Mutating a nanobody against a cyclophilin-like domain

A tryptophan on a loop of the target marked one side of the binding site, forming an aromatic patch with a phenylalanine and a tyrosine. Elsewhere in the site, a strand offered its backbone for hydrogen bonding. The target was a cyclophilin-like domain-containing protein from Actinomycetes. All structures and binding outcomes here were computed predictions, and none was measured experimentally.

Target sequence: MNIRLTLNGHHVAATLNDSPTARDFAAQLPLTLSLRDFNQAEKIADLPRKLSTSGAPEGADQEVGDLAYYAPWNQLATYYRDAPYAVGLVPLGHMADGGAEQLATADEITIEAAP

Starting nanobody: EVQLVESGGGLVQPGGSLTLSCAASGFTDDINPMAWYRQAPGKKRELVAGINSEGSTRYMDSVKGRFTISRDNAKNSVYLQMNSLRAEDTAVYYCATRRISATGSGYRPIVRMLWGQGTLVTVSS

In silico complex, binder last:
């Protein structure tokens, strides 16, 4: 599923995978979320409600540009550097090239379904 | 309606300890996820530690083993015990929780952070 992010006033294309968690995330769009840094590798944002983790892996590694759901904290995690395996991290999708650079300095993300 | 008030900051030597406190007041649910963030001059505000509604904790890597977050649900308060302090821990520390609102005729959920005013921690010899 194609989505559009807005970071620092710039539109960034992204794709969601077809997992139950990603479909549940998409059902909440559009969203506007405050971003904060964690471990100098990711931006985190709280979600308005919990997502389904049905069929999700126990955890995941993440790479630059990845979008993920951190289930224990009900947070969107978005990565501007590689991050190690974390239990409870559910892959959601990936941003197009250039998105990670915008993410690194962003304080807010708007997320909506792409036309 | 909800206010967060931090206390316990101060000047401390390297290797020293401080305990930060955050009291929540106003109209809140009993058990919300709470977190401590910090911001040094010229740096981004970053998550230091969090405690969720079930008592599970999360820490940034550089503070693991030195800092401990805890909460007292009866007092609606959260604490950060900071041990083995280092110069790089110097920052303004903020207590935080999330706030959800809806705007506009189409109802677009907006999730923002509710912040306290901050308490300064200075680690210097």
């Amino acid at each position: 599923m194609n989505i559009r992010l807005t970071l620092n006033g710039h539109h960034v294309a992204a794709t969601l995978n077809d997992s139950p968690t990603a479909r549940d995330f998409a059902a909440q769009l559009p969203l506007t979320l405050s971003l904060r840094d964690f471990n100098q590798a990711e931006k985190i944002a709280d979600l308005p409600r919990k997502l389904s983790t049905s069929g999700a892996p126990e955890g995941a590694d993440q790479e630059v540009g990845d979008l993920a759901y951190y289930a224990p904290w009900n947070q969107l995690a978005t990565y501007y550097r590689d991050a190690p395996y974390a239990v409870g991290l559910v892959p959601l999708g990936h941003m197009a090239d250039g998105g990670a650079e915008q993410l690194a300095t962003a304080d807010e993300i708007t997320i909506e379904a792409a036309p | 309606e909800v206010q967060l008030v931090e206390s316990g900051g101060g000047l401390v030597q390297p290797g020293g300890s401080l305990t930060l406190s955050c009291a929540a007041s106003g109209f809140t649910d009993d058990i919300n996820p709470m977190a401590w963030y910090r911001q040094a001059p010229g740096k981004k505000r970053e998550l230091v530690a969090g405690i969720n509604s079930e008592g599970s904790t999360r820490y940034m890597d550089s503070v693991k083993g030195r800092f401990t977050i805890s909460r007292d649900n009866a007092k609606n308060s959260v604490y950060l015990q900071m041990n083995s302090l280092r110069a790089e821990d110097t920052a303004v520390y903020y207590c935080a929780t999330r706030r959800i609102s809806a705007t506009g005729s189409g109802y677009r959920p907006i999730v923002r952070m509710l912040w306290g005013q901050g308490t300064l921690v200075t680690v210097s010899s």

Numbering ran sequentially along each chain, without an antibody scheme. The binder's CDR2 loop faced target Phe38, Tyr70 and Trp73, while its CDR3 loop paired with the target strand from Leu31 to Ser34. Its framework met target Arg36 through Asn39. Each mutant was built from and compared with the incumbent, the best design so far, and its mutations were carried forward only if it took over.

R98Y+A102Y changed two CDR3 positions. Arg98 had rested against target Asp46, and Ala102 had no stable contact. The mutant scored above the start and became the incumbent. Tyr98 still lay against Asp46, while Tyr102 found no steady partner. A ring may have offered better packing at 98, but the contacts did not show which mutation helped.

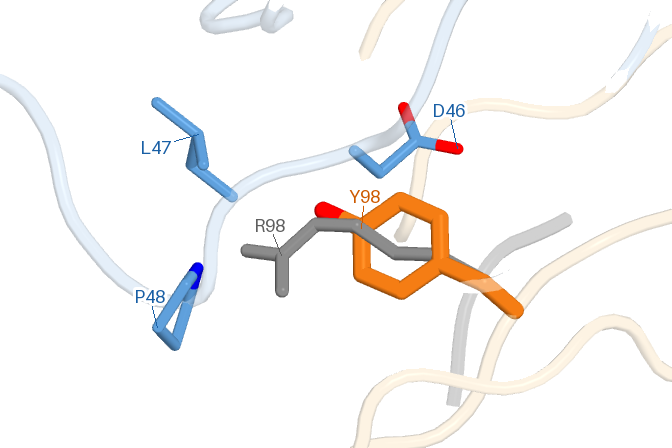
R98Y, with the old side chain in gray, the new one in orange and target Asp46, Leu47 and Pro48 in blue. Each close-up shows one of several predicted models, with close polar atoms joined by dashes; a bond that most other predictions lack is treated as absent in the text.

I51L+S56V+R58I altered CDR2. Ile51 and Ser56 had only grazed target Trp73, whereas Arg58 lay across all three rings of the aromatic patch and hydrogen-bonded to target Gln75. The set was predicted to be very harmful. Ile58 kept the ring contacts, but its hydrocarbon side chain could not make the hydrogen bond, a plausible cost. Binder Lys44 also lost its packing against target Asp37, and binder Val111 lost a hydrogen bond to target Ser34.

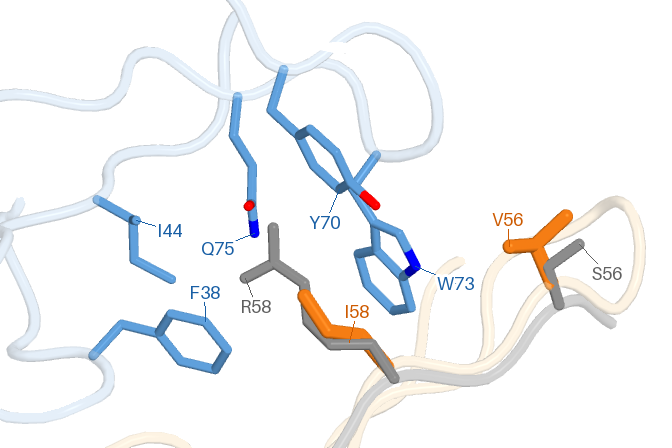
R58I and S56V with target Phe38, Tyr70, Trp73 and Gln75.

Y98R+P109I+R112K included a reversion at 98, beside target Asp46. Pro109 had touched target Leu31 and Pro48 and paired its backbone with Thr32, and Arg112 had formed a salt bridge with target Glu108. This mutant scored below the incumbent. Ile109 added a backbone bond to target Pro30, Arg98 bonded to the backbone of target Leu47, and binder Arg108 gained a salt bridge to target Glu112. Losing Tyr98, the Glu108 bridge or a bond from binder Val111 to target Ser34 may have outweighed these gains.

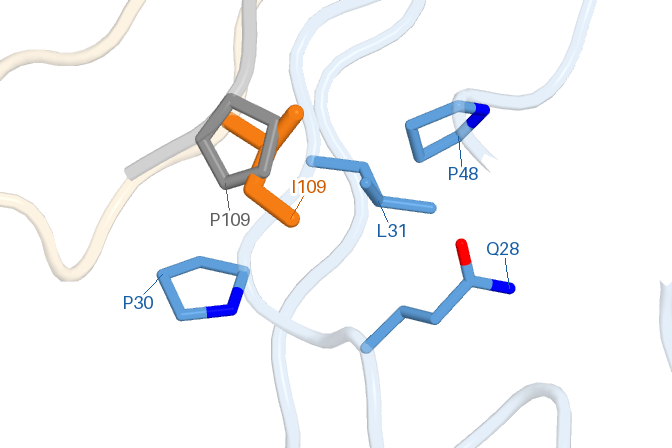
P109I with target Pro30, Leu31 and Pro48.

In G50P+R58H+I100T, Gly50 had brushed target Trp73, Arg58 had covered the aromatic patch, and Ile100 had leaned on target Pro48. The result fell far below the incumbent, with no reliable placement on the target. Proline could have strained the backbone, histidine had less reach than arginine, and threonine offered less nonpolar surface than isoleucine.

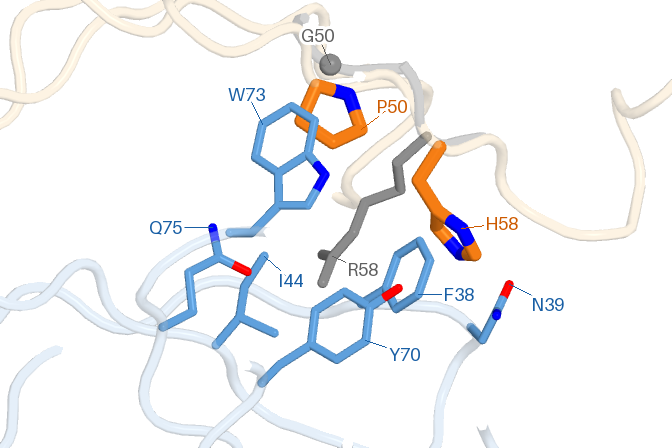
R58H and G50P overlaid on the incumbent's pose, near target Phe38, Tyr70 and Trp73.

Y59W+V111L enlarged two side chains. Tyr59 had scarcely met target Phe38. Val111 had paired its backbone with target Thr32 and Ser34, its side chain nestled among Leu33, Asp46 and Pro48. The pair was predicted to be strongly harmful, and the binding position became uncertain. Leucine, longer and less inclined to form strands than valine, may have fitted poorly, though the tryptophan could also have contributed.

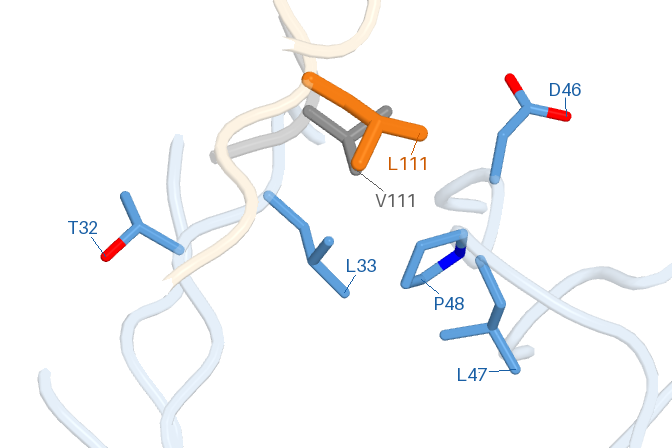
V111L with target Leu33, Asp46 and Pro48.

T57S+V111L combined the same strand mutation with one at Thr57, which had lightly touched target Trp73. It too scored far below the incumbent and gave no trustworthy complex. Two such results with different partners pointed toward Leu111, without isolating it.

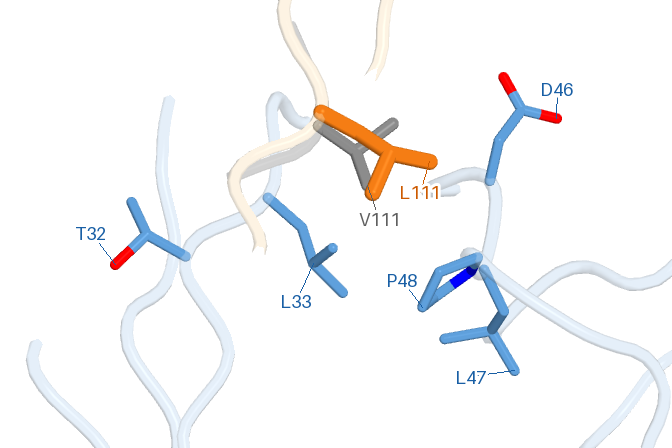
V111L beside target Thr32, Leu33 and Pro48.

R58I+P109D replaced Arg58 on the aromatic patch and Pro109 against target Leu31 and Pro48. The predicted harm was large, and no dependable arrangement emerged. Besides removing arginine's polar tip, the pair brought a charge to a nonpolar contact, where shedding water would probably be costly.

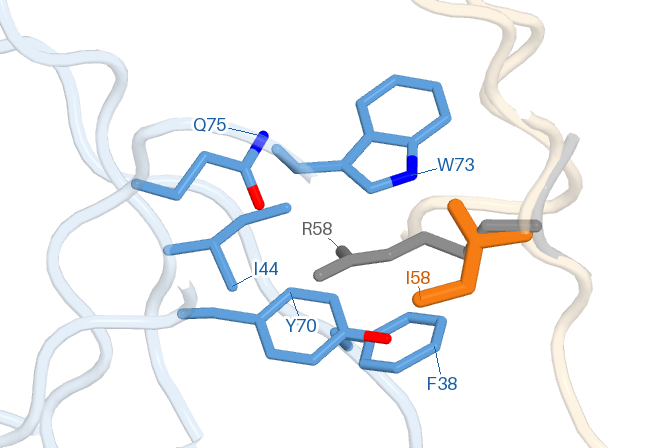
R58I overlaid on the incumbent's pose, with target Phe38, Trp73 and Gln75.

R58K+R112K preserved both positive charges. Arg58 had engaged the target's rings and Gln75, and Arg112 its Glu108. The mutant scored far below the incumbent. Lys58 still reached target Phe38, Trp73 and Gln75 but lost Tyr70, and Lys112 merely skimmed target Ser34. Charge alone seemed insufficient, perhaps because arginine's flat guanidinium group suited the rings better than lysine's amine, though the lost salt bridge clouded that reading.

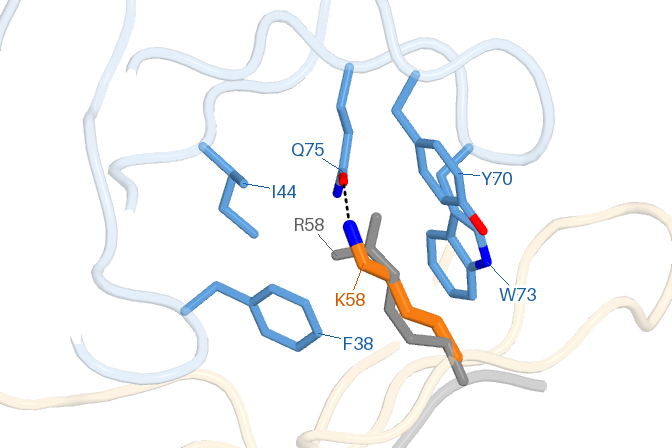
R58K with target Phe38, Tyr70, Trp73 and Gln75.

R58M+I110N changed the same arginine along with Ile110, which had rested on target Thr32. This was predicted to be very harmful. Asn110 kept that contact, while Met58 held target Phe38 and Trp73 but neither Tyr70 nor Gln75. A long nonpolar chain apparently replaced only part of arginine's role, and asparagine may also have favored the strand less.

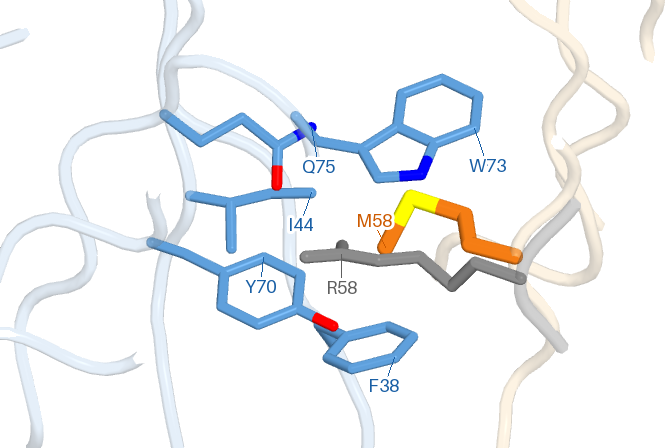
R58M with target Phe38, Tyr70, Trp73 and Gln75.

Y59M+V111D replaced Tyr59, at the fringe of target Phe38, and Val111, among target Leu33, Asp46 and Pro48. It scored far below the incumbent and could not be placed with confidence. An aspartate at 111 would probably have lost nonpolar packing and been repelled by Asp46.

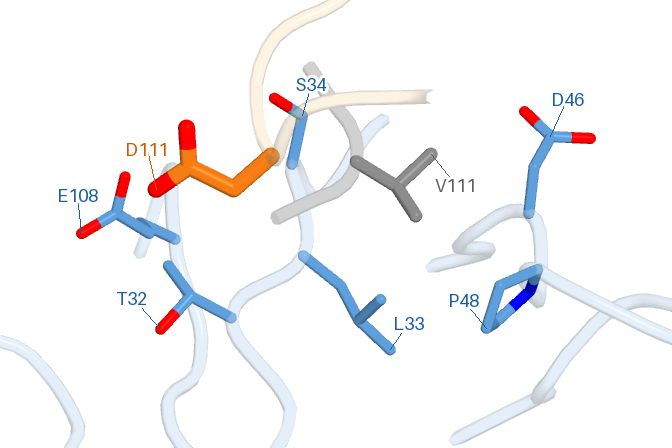
V111D overlaid on the incumbent's pose, with target Leu33, Asp46 and Pro48.

In T57V+Y59H+R108K, Thr57 and Tyr59 had made glancing contact with target Trp73 and Phe38, respectively, and Arg108 had lain against target Pro30. The combination was predicted to be harmless, scoring about level with the incumbent, which stayed. All three new residues kept those contacts, suggesting some tolerance at these peripheral positions.

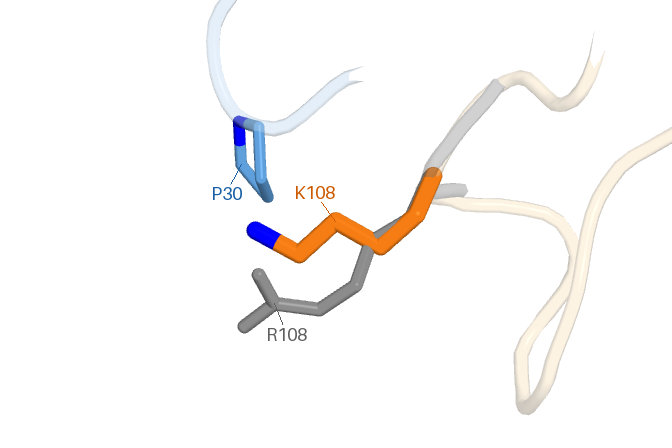
R108K with target Pro30.

R58I+Y59L+Y98K exchanged Arg58 on the aromatic patch, Tyr59 near target Phe38 and Tyr98 against target Asp46. The mutant landed far below the incumbent, its binding position unresolved. Removing Arg58 was again a likely cause, and any attraction between Lys98 and Asp46 evidently did not compensate.

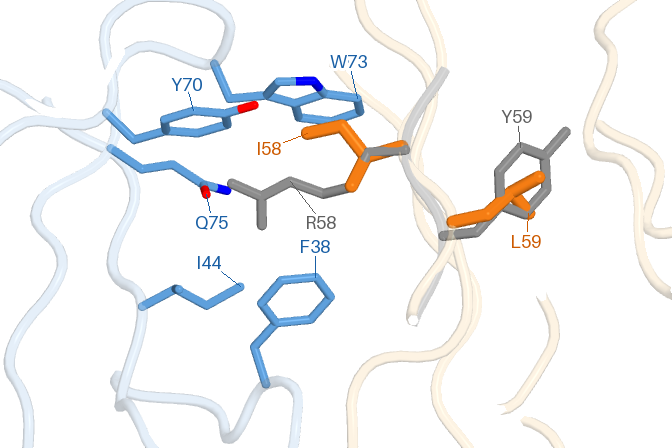
R58I and Y59L overlaid on the incumbent's pose, with target Phe38, Tyr70 and Trp73.

D30S+S56V+M113R spanned all three binder loops. Asp30 had no lasting contact, Ser56 had grazed target Trp73, and Met113 had packed against target Arg36 and made a backbone hydrogen bond to Ser34. The set was predicted to be severely harmful and yielded no reliable complex. Repulsion between the new Arg113 and target Arg36 was a plausible explanation.

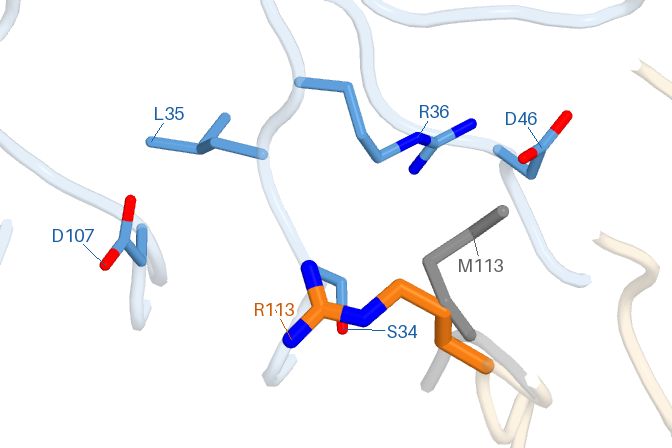
M113R overlaid on the incumbent's pose, with target Ser34, Arg36 and Asp46.

In N52L+R108W+R112T, Asn52 had touched target Trp73 and hydrogen-bonded to the backbone of Pro72. Arg108 had met target Pro30, and Arg112 had bridged to target Glu108. The mutant scored far below the incumbent, with no convincing fit. Tryptophan's bulk at 108 or leucine's shape at 52 might have mattered, but the cause remained open.

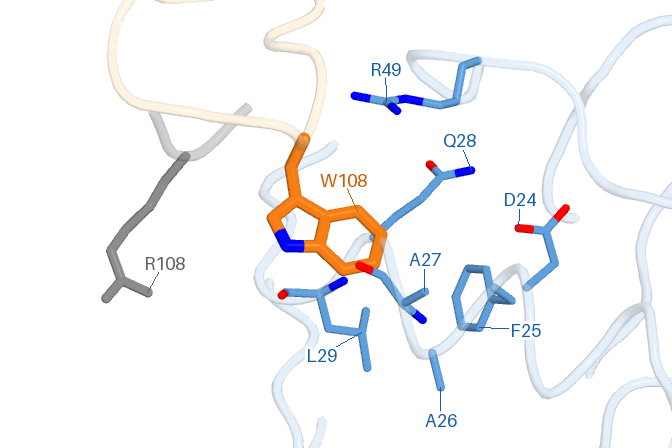
R108W overlaid on the incumbent's pose, with target Ala27, Gln28, Leu29 and Arg49.

G50I+R58M+P109L replaced Gly50, just within reach of target Trp73, Arg58 on the aromatic patch, and Pro109 beside target Leu31 and Pro48. The trio was predicted to be highly harmful, and its placement on the target was doubtful. The loss of Arg58 was once more a suspect, and a branched side chain where glycine had none may have crowded the patch.

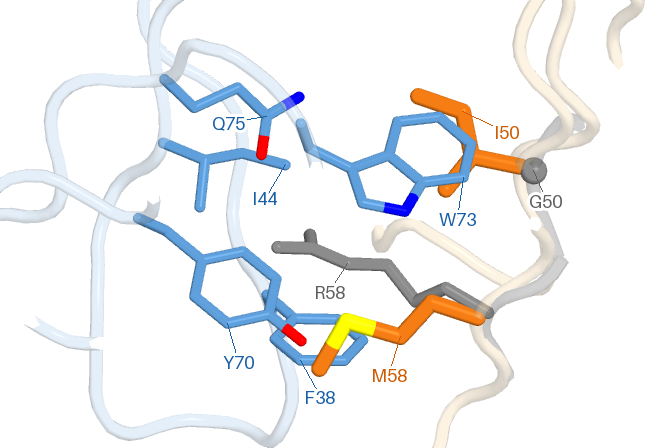
R58M and G50I overlaid on the incumbent's pose, with target Phe38, Tyr70, Trp73 and Gln75.

N52T+S56I+G106T changed Asn52, against target Pro72 and Trp73, Ser56, at the edge of that tryptophan, and Gly106, which had no steady contact. It was predicted to be helpful and became the incumbent. Thr52 kept the Trp73 packing without the Pro72 hydrogen bond, Ile56 still only brushed the ring, and Thr106 found no partner. Binder Pro33 newly met Trp73, so a snugger fit around the tryptophan may have explained the joint gain.

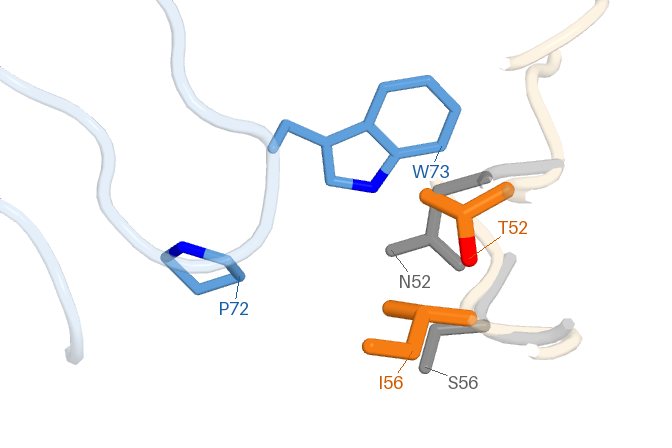
N52T and S56I with target Pro72 and Trp73.

T52A+R58N+I110V shortened three side chains. Thr52 had lain against target Trp73, Arg58 had spanned the target's rings and reached Gln75, and Ile110 had touched target Thr32. The mutant scored far below the incumbent and produced no dependable complex. Asparagine could form hydrogen bonds but was probably too short to stand in for arginine, and the other two mutations may have thinned the packing further.

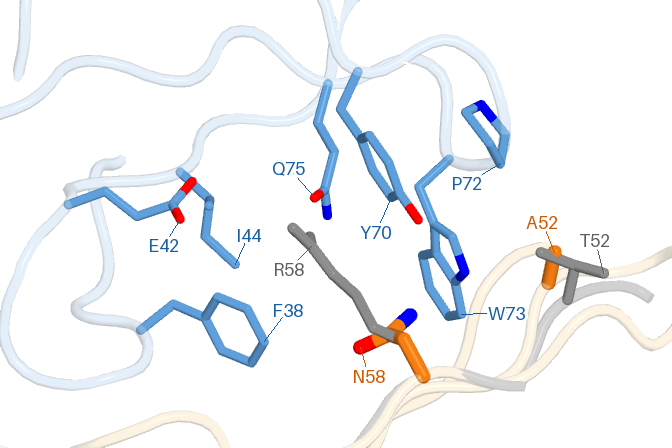
R58N and T52A overlaid on the incumbent's pose, with target Phe38, Tyr70, Trp73 and Gln75.

In T103D+P109V+R112Y, Thr103 had no stable partner, Pro109 had met target Leu31, Thr32 and Pro48, and Arg112 had held the salt bridge to target Glu108. This mutant scored above the incumbent and replaced it. Val109 kept proline's contacts and added a backbone hydrogen bond to target Pro30, presumably through the amide hydrogen that proline lacked. Asp103 made no steady contact, and Tyr112 gave up the bridge and only skimmed target Ser34. Binder Arg108 gained packing against target Thr32, while binder Val111 and Met113 each lost a hydrogen bond to target Ser34. Longer strand pairing may have helped, but Ile109 had made the same bond in a mutant that lost ground, so that bond alone did not explain the result.

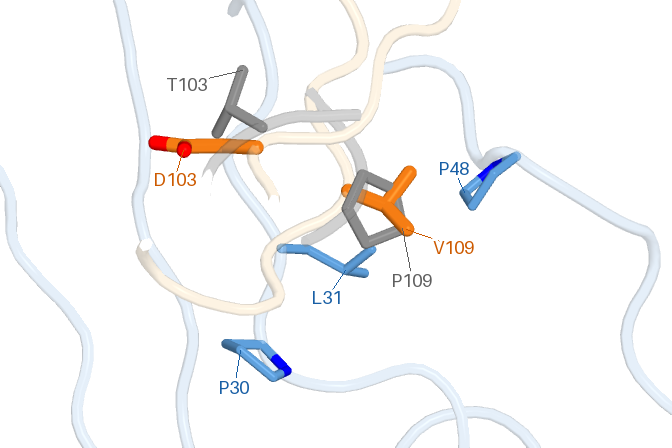
P109V and T103D with target Pro30, Leu31 and Pro48.

That mutant was the best design overall, carrying N52T+S56I+R98Y+A102Y+T103D+G106T+P109V+R112Y. It scored far above the starting nanobody, and its interface was predicted with confidence.

Final nanobody: EVQLVESGGGLVQPGGSLTLSCAASGFTDDINPMAWYRQAPGKKRELVAGITSEGITRYMDSVKGRFTISRDNAKNSVYLQMNSLRAEDTAVYYCATYRISYDGSTYRVIVYMLWGQGTLVTVSS

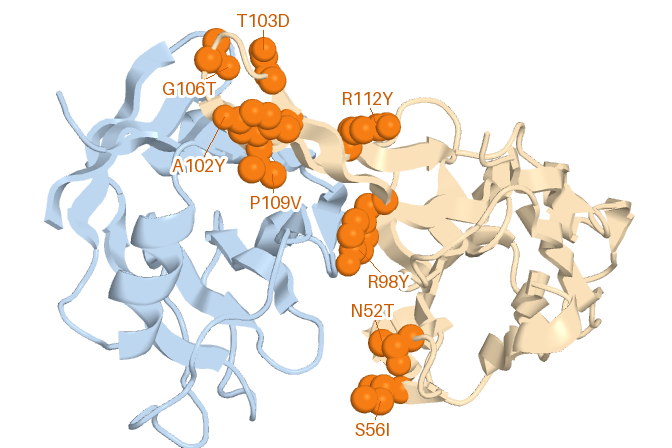
The whole final complex, with the target in pale blue, the binder in pale orange and the side chains that differ from the start as orange spheres.

The predictions favored a binder that held both the aromatic patch and the strand. At the patch, they favored arginine at binder position 58, lying across target Phe38, Tyr70 and Trp73 and bonding to Gln75. Every mutant that replaced it scored far lower, even with lysine, although each carried other mutations too. Along the strand, they favored compact, branched nonpolar residues, namely binder Val109, Ile110 and Val111, with backbone pairing to target Pro30, Thr32 and Ser34.

In the best design, binder Thr52 and Pro33 added packing against target Trp73, binder Tyr98 and Ile100 covered target Asp46 and Pro48, and binder Tyr37, Met113 and Trp115 surrounded target Arg36. The salt bridge to target Glu108 and the hydrogen bond to target Pro72 appeared dispensable. Though no mutation was tested alone, the predictions argued against replacing Arg58, putting leucine at 111, placing aspartate at 109 or 111, or setting a positive charge at 113 beside the target's arginine.